The surface that this nanobody covered was made of strands, a neighbouring helical stretch and a few loops, and it mixed exposed backbone with hydrophobic side chains. It belonged to a bacterial DUF5615 domain-containing protein.

The target sequence: MEPSVRFYTDEHISHAVAIYLRQRGVDVVTAVDAGLLGAIDEAHLSYAWKHRRVLVTRDSDFLGLNAAGHKHAGIAFVPRAISIGAVLRGLLIIHTVYSAREMRGRVEFVT

The starting nanobody: QVQLQESGGGLVQAGGSLRLSCAASGSISDFNYMGWYRQAPGKQRELVAVIAGPYTVYADSVKGRFTISRDNAKNTVYLQMDSLRPEDTAVYYCNAQRRFGPGDNYWGQGTQVTVSS

Backbone model:
């Protein structure tokens, strides 16, 4: 049985996203929950890796960290121009389609 | 097996332009995304631009100056670089991730861009 995708949202992702996903049974931790408000990008990525959570972010600096070879449990990148509804649908699709193992090291653009 | 071939690098004066090309073996519809990264000597590789479906993402340092685009018929991704500055000097790498399977990234060999003042 493959482990389900769980998320970690950085401080730039609306708290409403975490609330709606939790109502749908998806395990989400926020930067507030983790005590990482204002932390450097490497701390967010390290936390997500350690806790086997896909990082949800709008910050393109994380794409750079991926390219530089930093390990992670997956990155769900949220383009600036999409609605909260599209964000929610895209994250639910990732949760449904991928196992946690399949998301390891992967970058998915939420569309 | 994916092969990515960059071209279009060279020496240019500040304020000038270059257009980089990345030709892929096989269909670029097989990729989740394609993009450009760069690495200056002694620095980490950094994002320049990514194209994923209808979306583009740019590093803040290049917004308004660089444009990523693709031509699906030619299986090629382009980086149009305008208003070049000496700090844009780097080796530019084409990058792609397959749509399915593990999250492996594929990289081209790199092409040198040198911007003189």
């Amino acid at each position: 049985m493959e482990p389900s995708v769980r998320f970690y949202t950085d401080e730039h992702i609306s708290h409403a996203v975490a609330i709606y996903l939790r109502q749908r049974g998806v395990d989400v931790v926020t930067a507030v929950d983790a005590g990482l408000l204002g932390a450097i990008d490497e701390a967010h990525l390290s936390y997500a890796w350690k806790h086997r959570r896909v990082l949800v972010t709008r910050d393109s600096d994380f794409l750079g960290l991926n390219a530089a070879g930093h390990k992670h449990a997956g990155i769900a990148f949220v383009p600036r121009a999409i609605s909260i509804g599209a964000v929610l649908r895209g994250l639910l699709i990732i949760h449904t389609v991928y196992s946690a193992r399949e998301m390891r090291g992967r970058v998915e653009f939420v569309t | 097996q994916v092969q990515l071939q960059e071209s279009g690098g060279g020496l240019v004066q500040a304020g000038g332009s270059l257009r980089l090309s990345c030709a892929a073996s096989g269909s670029i519809s097989d990729f989740n995304y394609m993009g450009w990264y760069r690495q200056a000597p002694g620095k980490q590789r950094e994002l320049v631009a990514v194209i994923a479906g209808p979306y583009t993402v740019y590093a803040d340092s290049v917004k308004g100056r660089f444009t990523i685009s693709r031509d699906n018929a030619k299986n090629t991704v382009y980086l149009q670089m305008d208003s070049l500055r000496p700090e844009d000097t780097a080796v530019y790498y084409c990058n792609a991730q397959r749509r399915f399977g593990p999250g492996d990234n594929y990289w081209g060999q790199g092409t040198q861009v040198t911007v003189s003042s």

We count sequentially along each chain, without antibody numbering. At the start, the binder's CDR1 and CDR3 met the target strand from R106 to F109. CDR2 covered the target's F77, P79, F109 and T111, and the framework rested against its helical L63 and A67.

Every structure here was computed, and every effect came from comparing predicted interfaces, with nothing measured. Each mutant was built on the best design so far, which we call the reference, and mutations always refer to the binder.

## Mutant 1: Y33F

We began with Y33F in CDR1, where the tyrosine lay against the target's V107 and F109. The prediction suggested that this variant bound about as strongly as the reference, which stayed in place. Phenylalanine kept the same neighbours, so the hydroxyl probably contributed little.

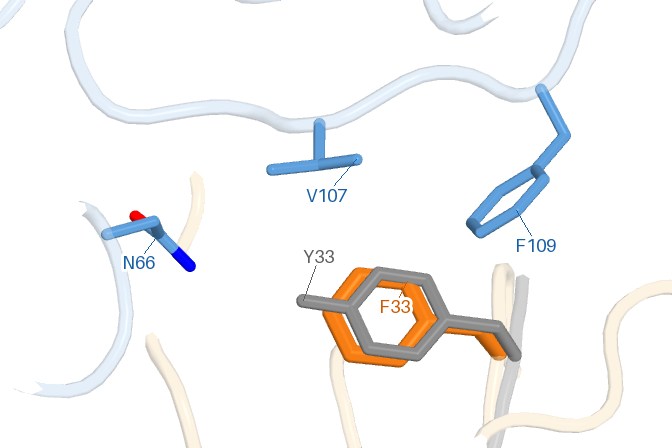
Y33F is shown near the target's N66, V107 and F109, with the old side chain gray, the new one orange and target residues blue. Here and below, any dashes link polar atoms that lie close in one sampled model; the description keeps to bonds found in a majority of the models.

## Mutant 2: Y55D

Y55D replaced a CDR2 tyrosine that touched the target's P79, I82 and T111. Relative to the reference, this made an equivalent predicted binder, and it was not kept. Aspartate reached only P79, which suggested that a large ring was dispensable here.

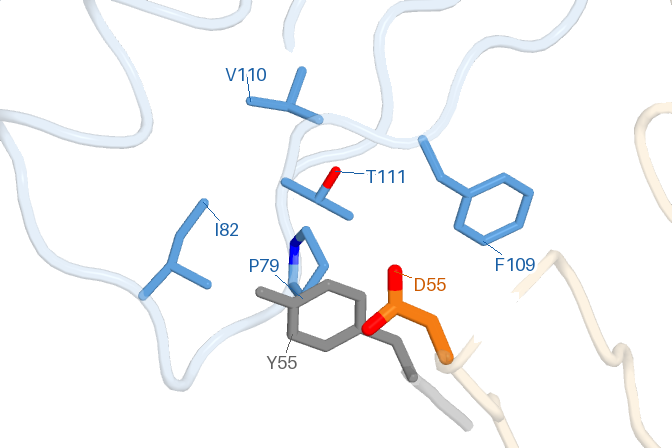
Y55D is shown with the target's P79, I82, F109 and T111.

## Mutant 3: N32D+R99K

Next came N32D+R99K. N32 hydrogen-bonded to the target's E108 and V107 backbone, while R99 used its own backbone to bond to target R106. This variant was predicted to bind far less tightly and was dropped. It had no reliable placement on the target. Aspartate would lack the amide donor and bring a negative charge beside E108, a plausible cause, although neither mutation was tried alone.

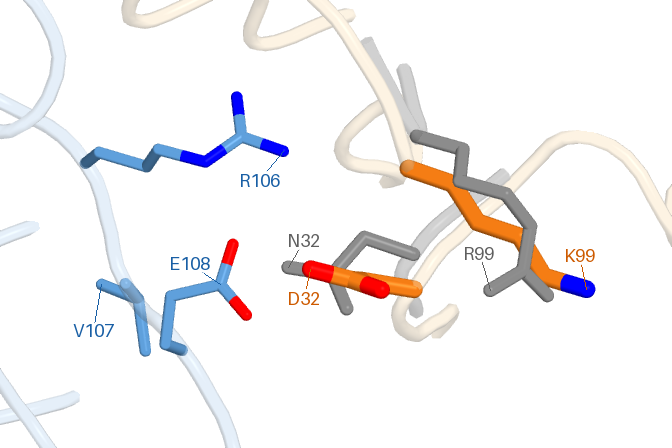
N32D+R99K is shown with the target's R106, V107 and E108.

## Mutant 4: R98A

R98A shortened a CDR3 residue whose backbone bonded to target R106. With this mutation, the binder was expected to bind far less tightly, so the reference stood. No dependable complex emerged. Alanine retains the backbone groups, so the contacts offered no explanation, though the loop's shape may have changed.

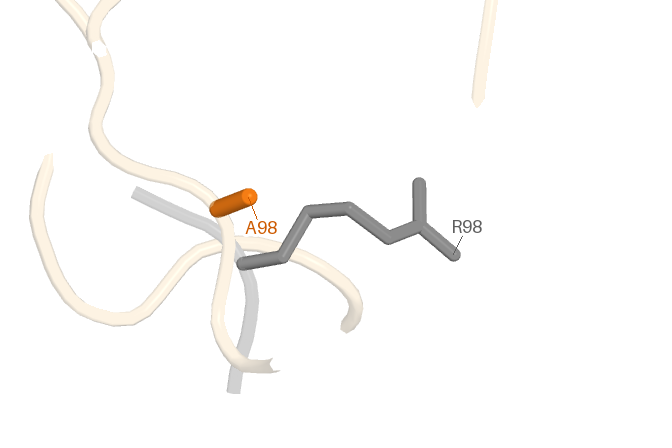
R98A is shown with no target residue close enough to draw.

## Mutant 5: F100E

F100E changed a CDR3 ring that only grazed target R106. This variant appeared in the modelling to bind far less strongly than the reference and was set aside. Its position on the target was uncertain. Glutamate might look like a partner for arginine, but the ring may have been supporting the loop.

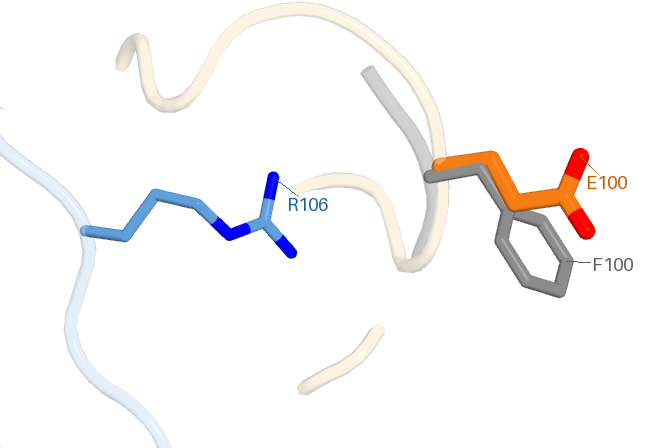
F100E is shown beside the target's R106.

## Mutant 6: V57L

V57L lengthened a CDR2 side chain resting on target F77. Relative to the reference, it made a better predicted binder and became the new reference. Leucine still met F77, and its extra reach probably gave a snugger hydrophobic fit.

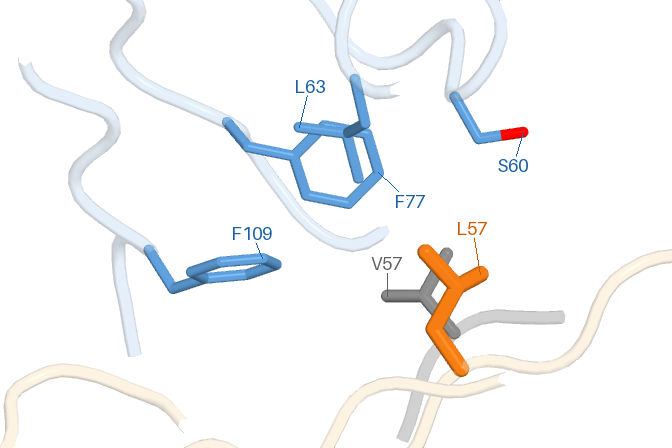
V57L is shown among the target's S60, L63, F77 and F109.

## Mutant 7: R98K

R98K returned to the arginine whose backbone bonded to target R106. This variant was computed to bind less tightly than the reference and was discarded. Lysine preserved both the bond and the positive charge, so neither accounted for the decline.

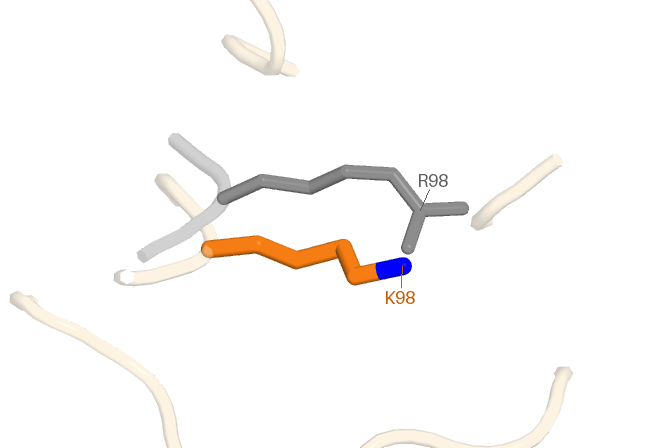
R98K is shown with no target residue near enough to appear.

## Mutant 8: L57Y

L57Y put a ring where leucine leaned on target F77. With tyrosine, the binder was expected to bind less tightly, and leucine stayed. The ring kept F77 and hydrogen-bonded to target S60. Elsewhere, binder R45 gained contact with target A67, while binder Y55 left target P79. The extra bulk may have shifted the nanobody at a cost the new bond could not repay.

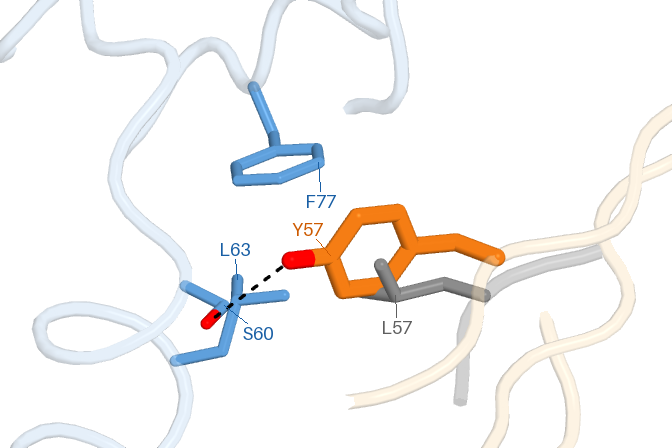
L57Y is shown with the target's S60, L63 and F77.

## Mutant 9: Q97E+F100L

Q97E+F100L altered CDR3. In the reference, Q97 lay along target R106 and bonded to the V107 backbone, while F100 brushed the target's Y98 and R106. The modelled variant seemed to bind less strongly and was not adopted. E97 kept the bond and touched V107, but brought its charge near target E108, and L100 only skimmed R106. Repulsion, loss of the ring or both could have been responsible.

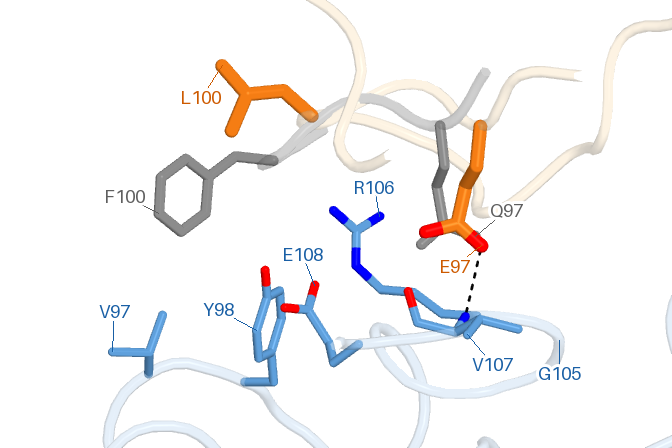
Q97E+F100L is shown with the target's Y98 and G105 through E108.

## Mutant 10: Y33W+Y55V

Y33W+Y55V replaced two tyrosines. Y33 sat against the target's V107 and F109, and Y55 by now touched its F77, P79, F109 and T111. Relative to the reference, the pair made a better predicted binder, and both were carried forward. W33 kept its neighbours and added a hydrogen bond to the V107 backbone, while V55 touched only T111. Tryptophan offers a broad ring and an NH donor, which seemed to suit an exposed strand, but we could not divide the credit.

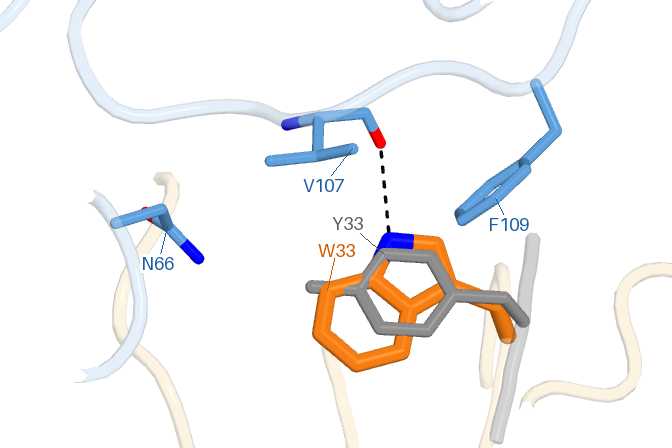
The Y33W mutation is shown with the target's N66, V107 and F109.

## Mutant 11: V55I+L57I

V55I+L57I changed the CDR2 residues touching target T111 and F77, respectively. This variant was predicted to bind less tightly, leaving the reference unchanged. Both contacts survived, and I55 also reached target P79 and I57 target F109. Touching more evidently did not mean fitting better, perhaps because isoleucine's shape was awkward at one position or both.

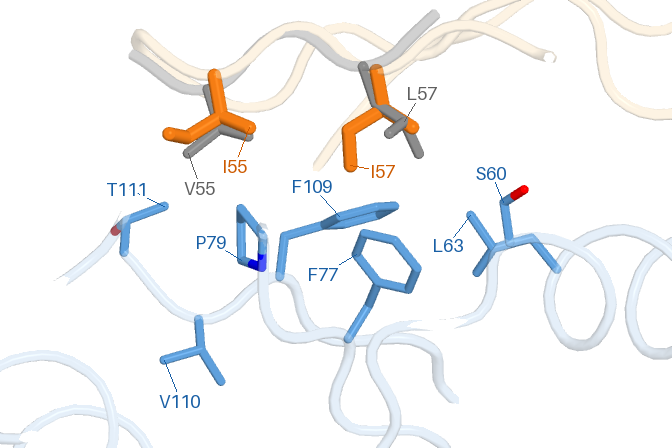
V55I+L57I is shown with the target's F77, P79, F109 and T111.

## Mutant 12: F31L

F31L changed a CDR1 residue with no lasting hold on the target. With leucine, the binder was expected to bind more tightly, and it became the reference. Leucine made no consistent contact either, so the gain may have come from how the loop presented N32 and W33.

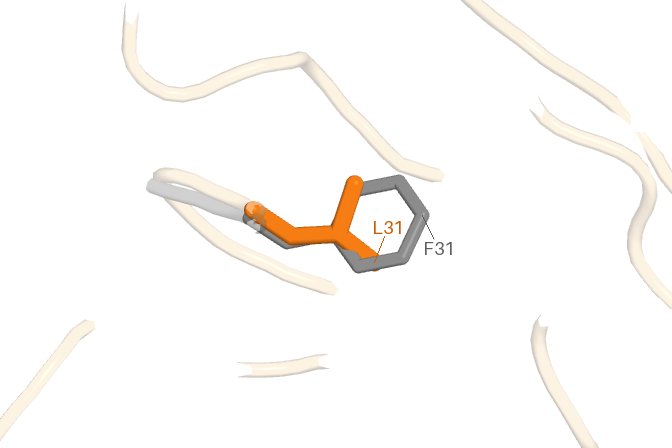
F31L is shown with no target residue within drawing range.

## Mutant 13: M34V

M34V came just after binder W33, at another position without regular target contact. In the prediction, this variant seemed to bind more strongly, and it took over as the reference. Contacts did not explain this, since valine also stayed clear of the target. This position usually faces the nanobody's core, where valine might have steadied the strand.

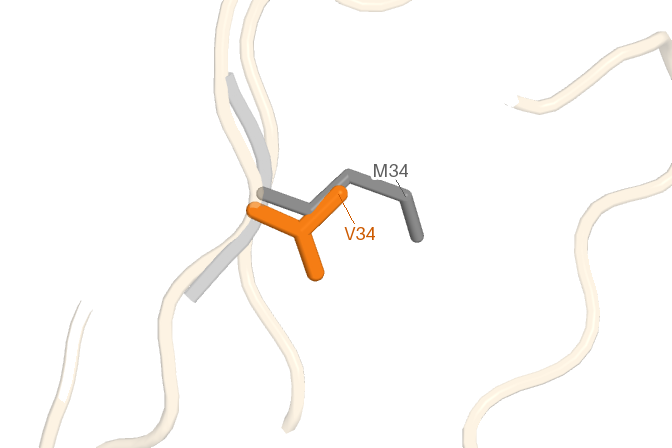
M34V is shown with no target residue close enough to include.

## Mutant 14: R98E

R98E reversed the charge of the residue whose backbone bonded to target R106. Relative to the reference, it made an equivalent predicted binder, so arginine remained. The bond persisted, and binder N105 gained one to the backbone of target N66. Positive charge was apparently unnecessary in this background, though it remained unclear why glutamate was tolerated when alanine and lysine had not been.

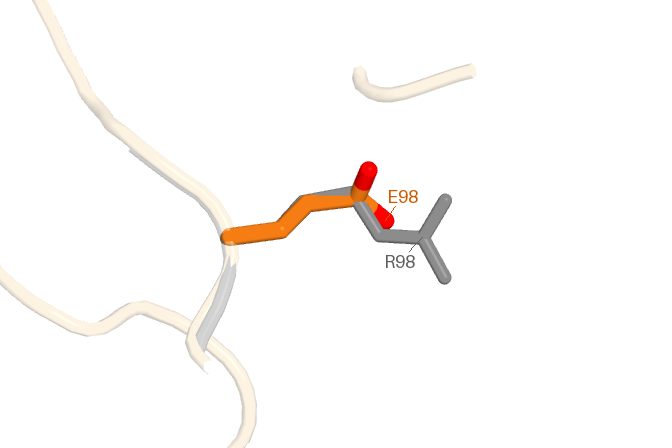
R98E is shown without target residues, as none lies close enough.

## Mutant 15: V55L+L57D

In V55L+L57D, the outgoing valine touched the target's P79 and T111, and the outgoing leucine its F77. This variant was computed to bind far less tightly and was rejected. L55 added target F109 to its contacts, but D57 hardly reached F77. Trading hydrophobic cover for a charge beside that ring was the likelier cause, though it was not isolated.

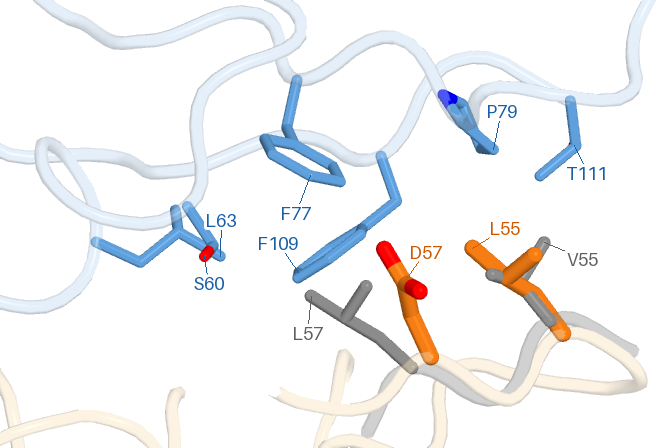
V55L+L57D is shown with the target's F77, P79, F109 and T111.

## Mutant 16: G101R

G101R added a side chain to a CDR3 glycine whose backbone bonded to target R106. With arginine, the binder was expected to bind far less tightly, so glycine stayed. That bond survived, but binder R99, Y37 and N105 lost theirs to the target's R106, L63 and N66, respectively. New contacts formed from binder Q44, L47 and P102 to the target's A68, L63 and E102. The loop may have needed glycine's small size or flexibility to seat properly.

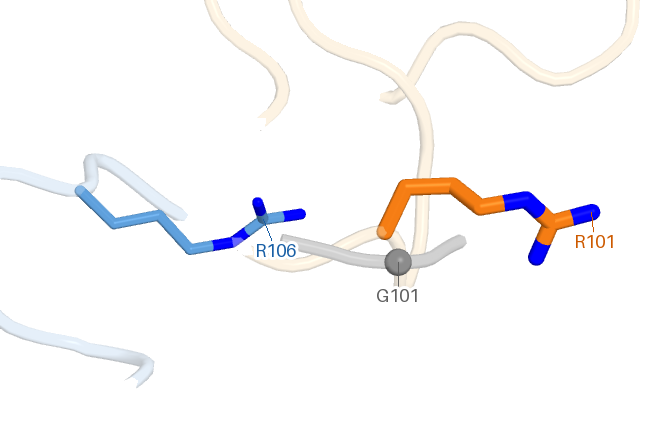
G101R is shown near target R106, with the old binder laid onto the new pose.

## Mutant 17: R98N+R99F

R98N+R99F replaced both arginines whose backbones bonded to target R106. The modelling suggested that this variant bound far less strongly, and the reference was retained. The complex could not be placed with confidence. Either mutation, or both, may have disturbed the loop that lined up those bonds.

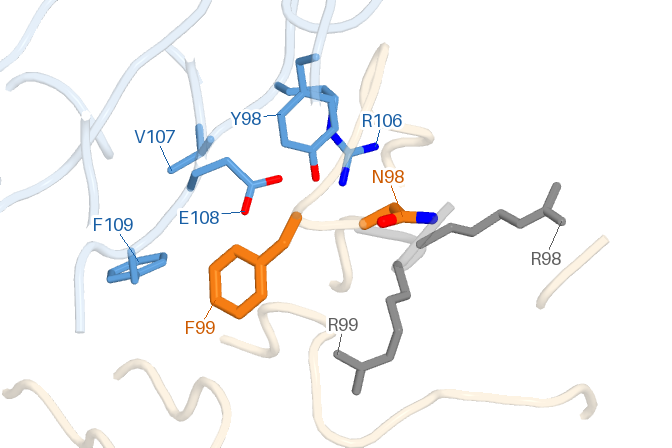
R98N+R99F is shown laid onto the earlier design's pose, with the target's Y98 and R106 through F109.

## Mutant 18: N105D

N105D changed a CDR3 asparagine that hydrogen-bonded to target N66. Relative to the reference, it made an equivalent predicted binder and was not taken up. Aspartate kept a bond to N66, probably because either side chain can act as an acceptor.

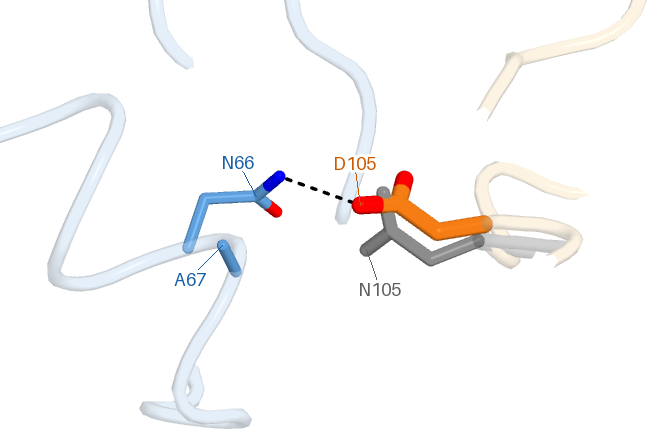
N105D is shown beside the target's N66 and A67.

## The design and its target

The best design carried F31L+Y33W+M34V+Y55V+V57L. It was predicted to bind far better than the starting nanobody, with a confidently modelled interface.

Its sequence: QVQLQESGGGLVQAGGSLRLSCAASGSISDLNWVGWYRQAPGKQRELVAVIAGPVTLYADSVKGRFTISRDNAKNTVYLQMDSLRPEDTAVYYCNAQRRFGPGDNYWGQGTQVTVSS

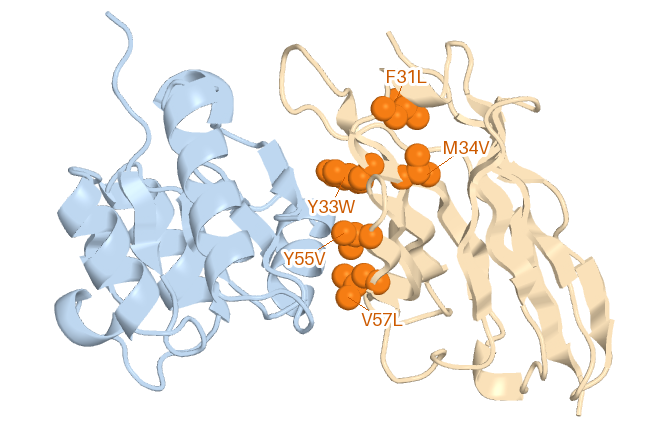
The final complex is shown with the target pale blue, the binder pale orange and the side chains that differ from the start as orange spheres.

So what did this target want? The predictions favored hydrogen bonds along its R106 to E108 strand, from binder N32, W33 and Q97 and the backbones of R98, R99 and G101. They favored an aromatic at binder position 33, with tryptophan arriving alongside valine at 55, where large size was unnecessary. Leucine was the preferred side chain at 57, against target F77. Binder V50 and A52 covered target F109, while Y37, N105 and W107 held the target's helical stretch, with asparagine or aspartate serving at 105. Away from the interface, the smaller hydrophobic L31 and V34 were favored.

The predictions argued against tyrosine at 57 and, less certainly because those mutations came in pairs, against aspartate there or acidic residues near target E108. They also favored leaving the binder's R98 through G101 alone, since most changes there weakened predicted binding, often greatly, even though this stretch met the target mainly through its backbone.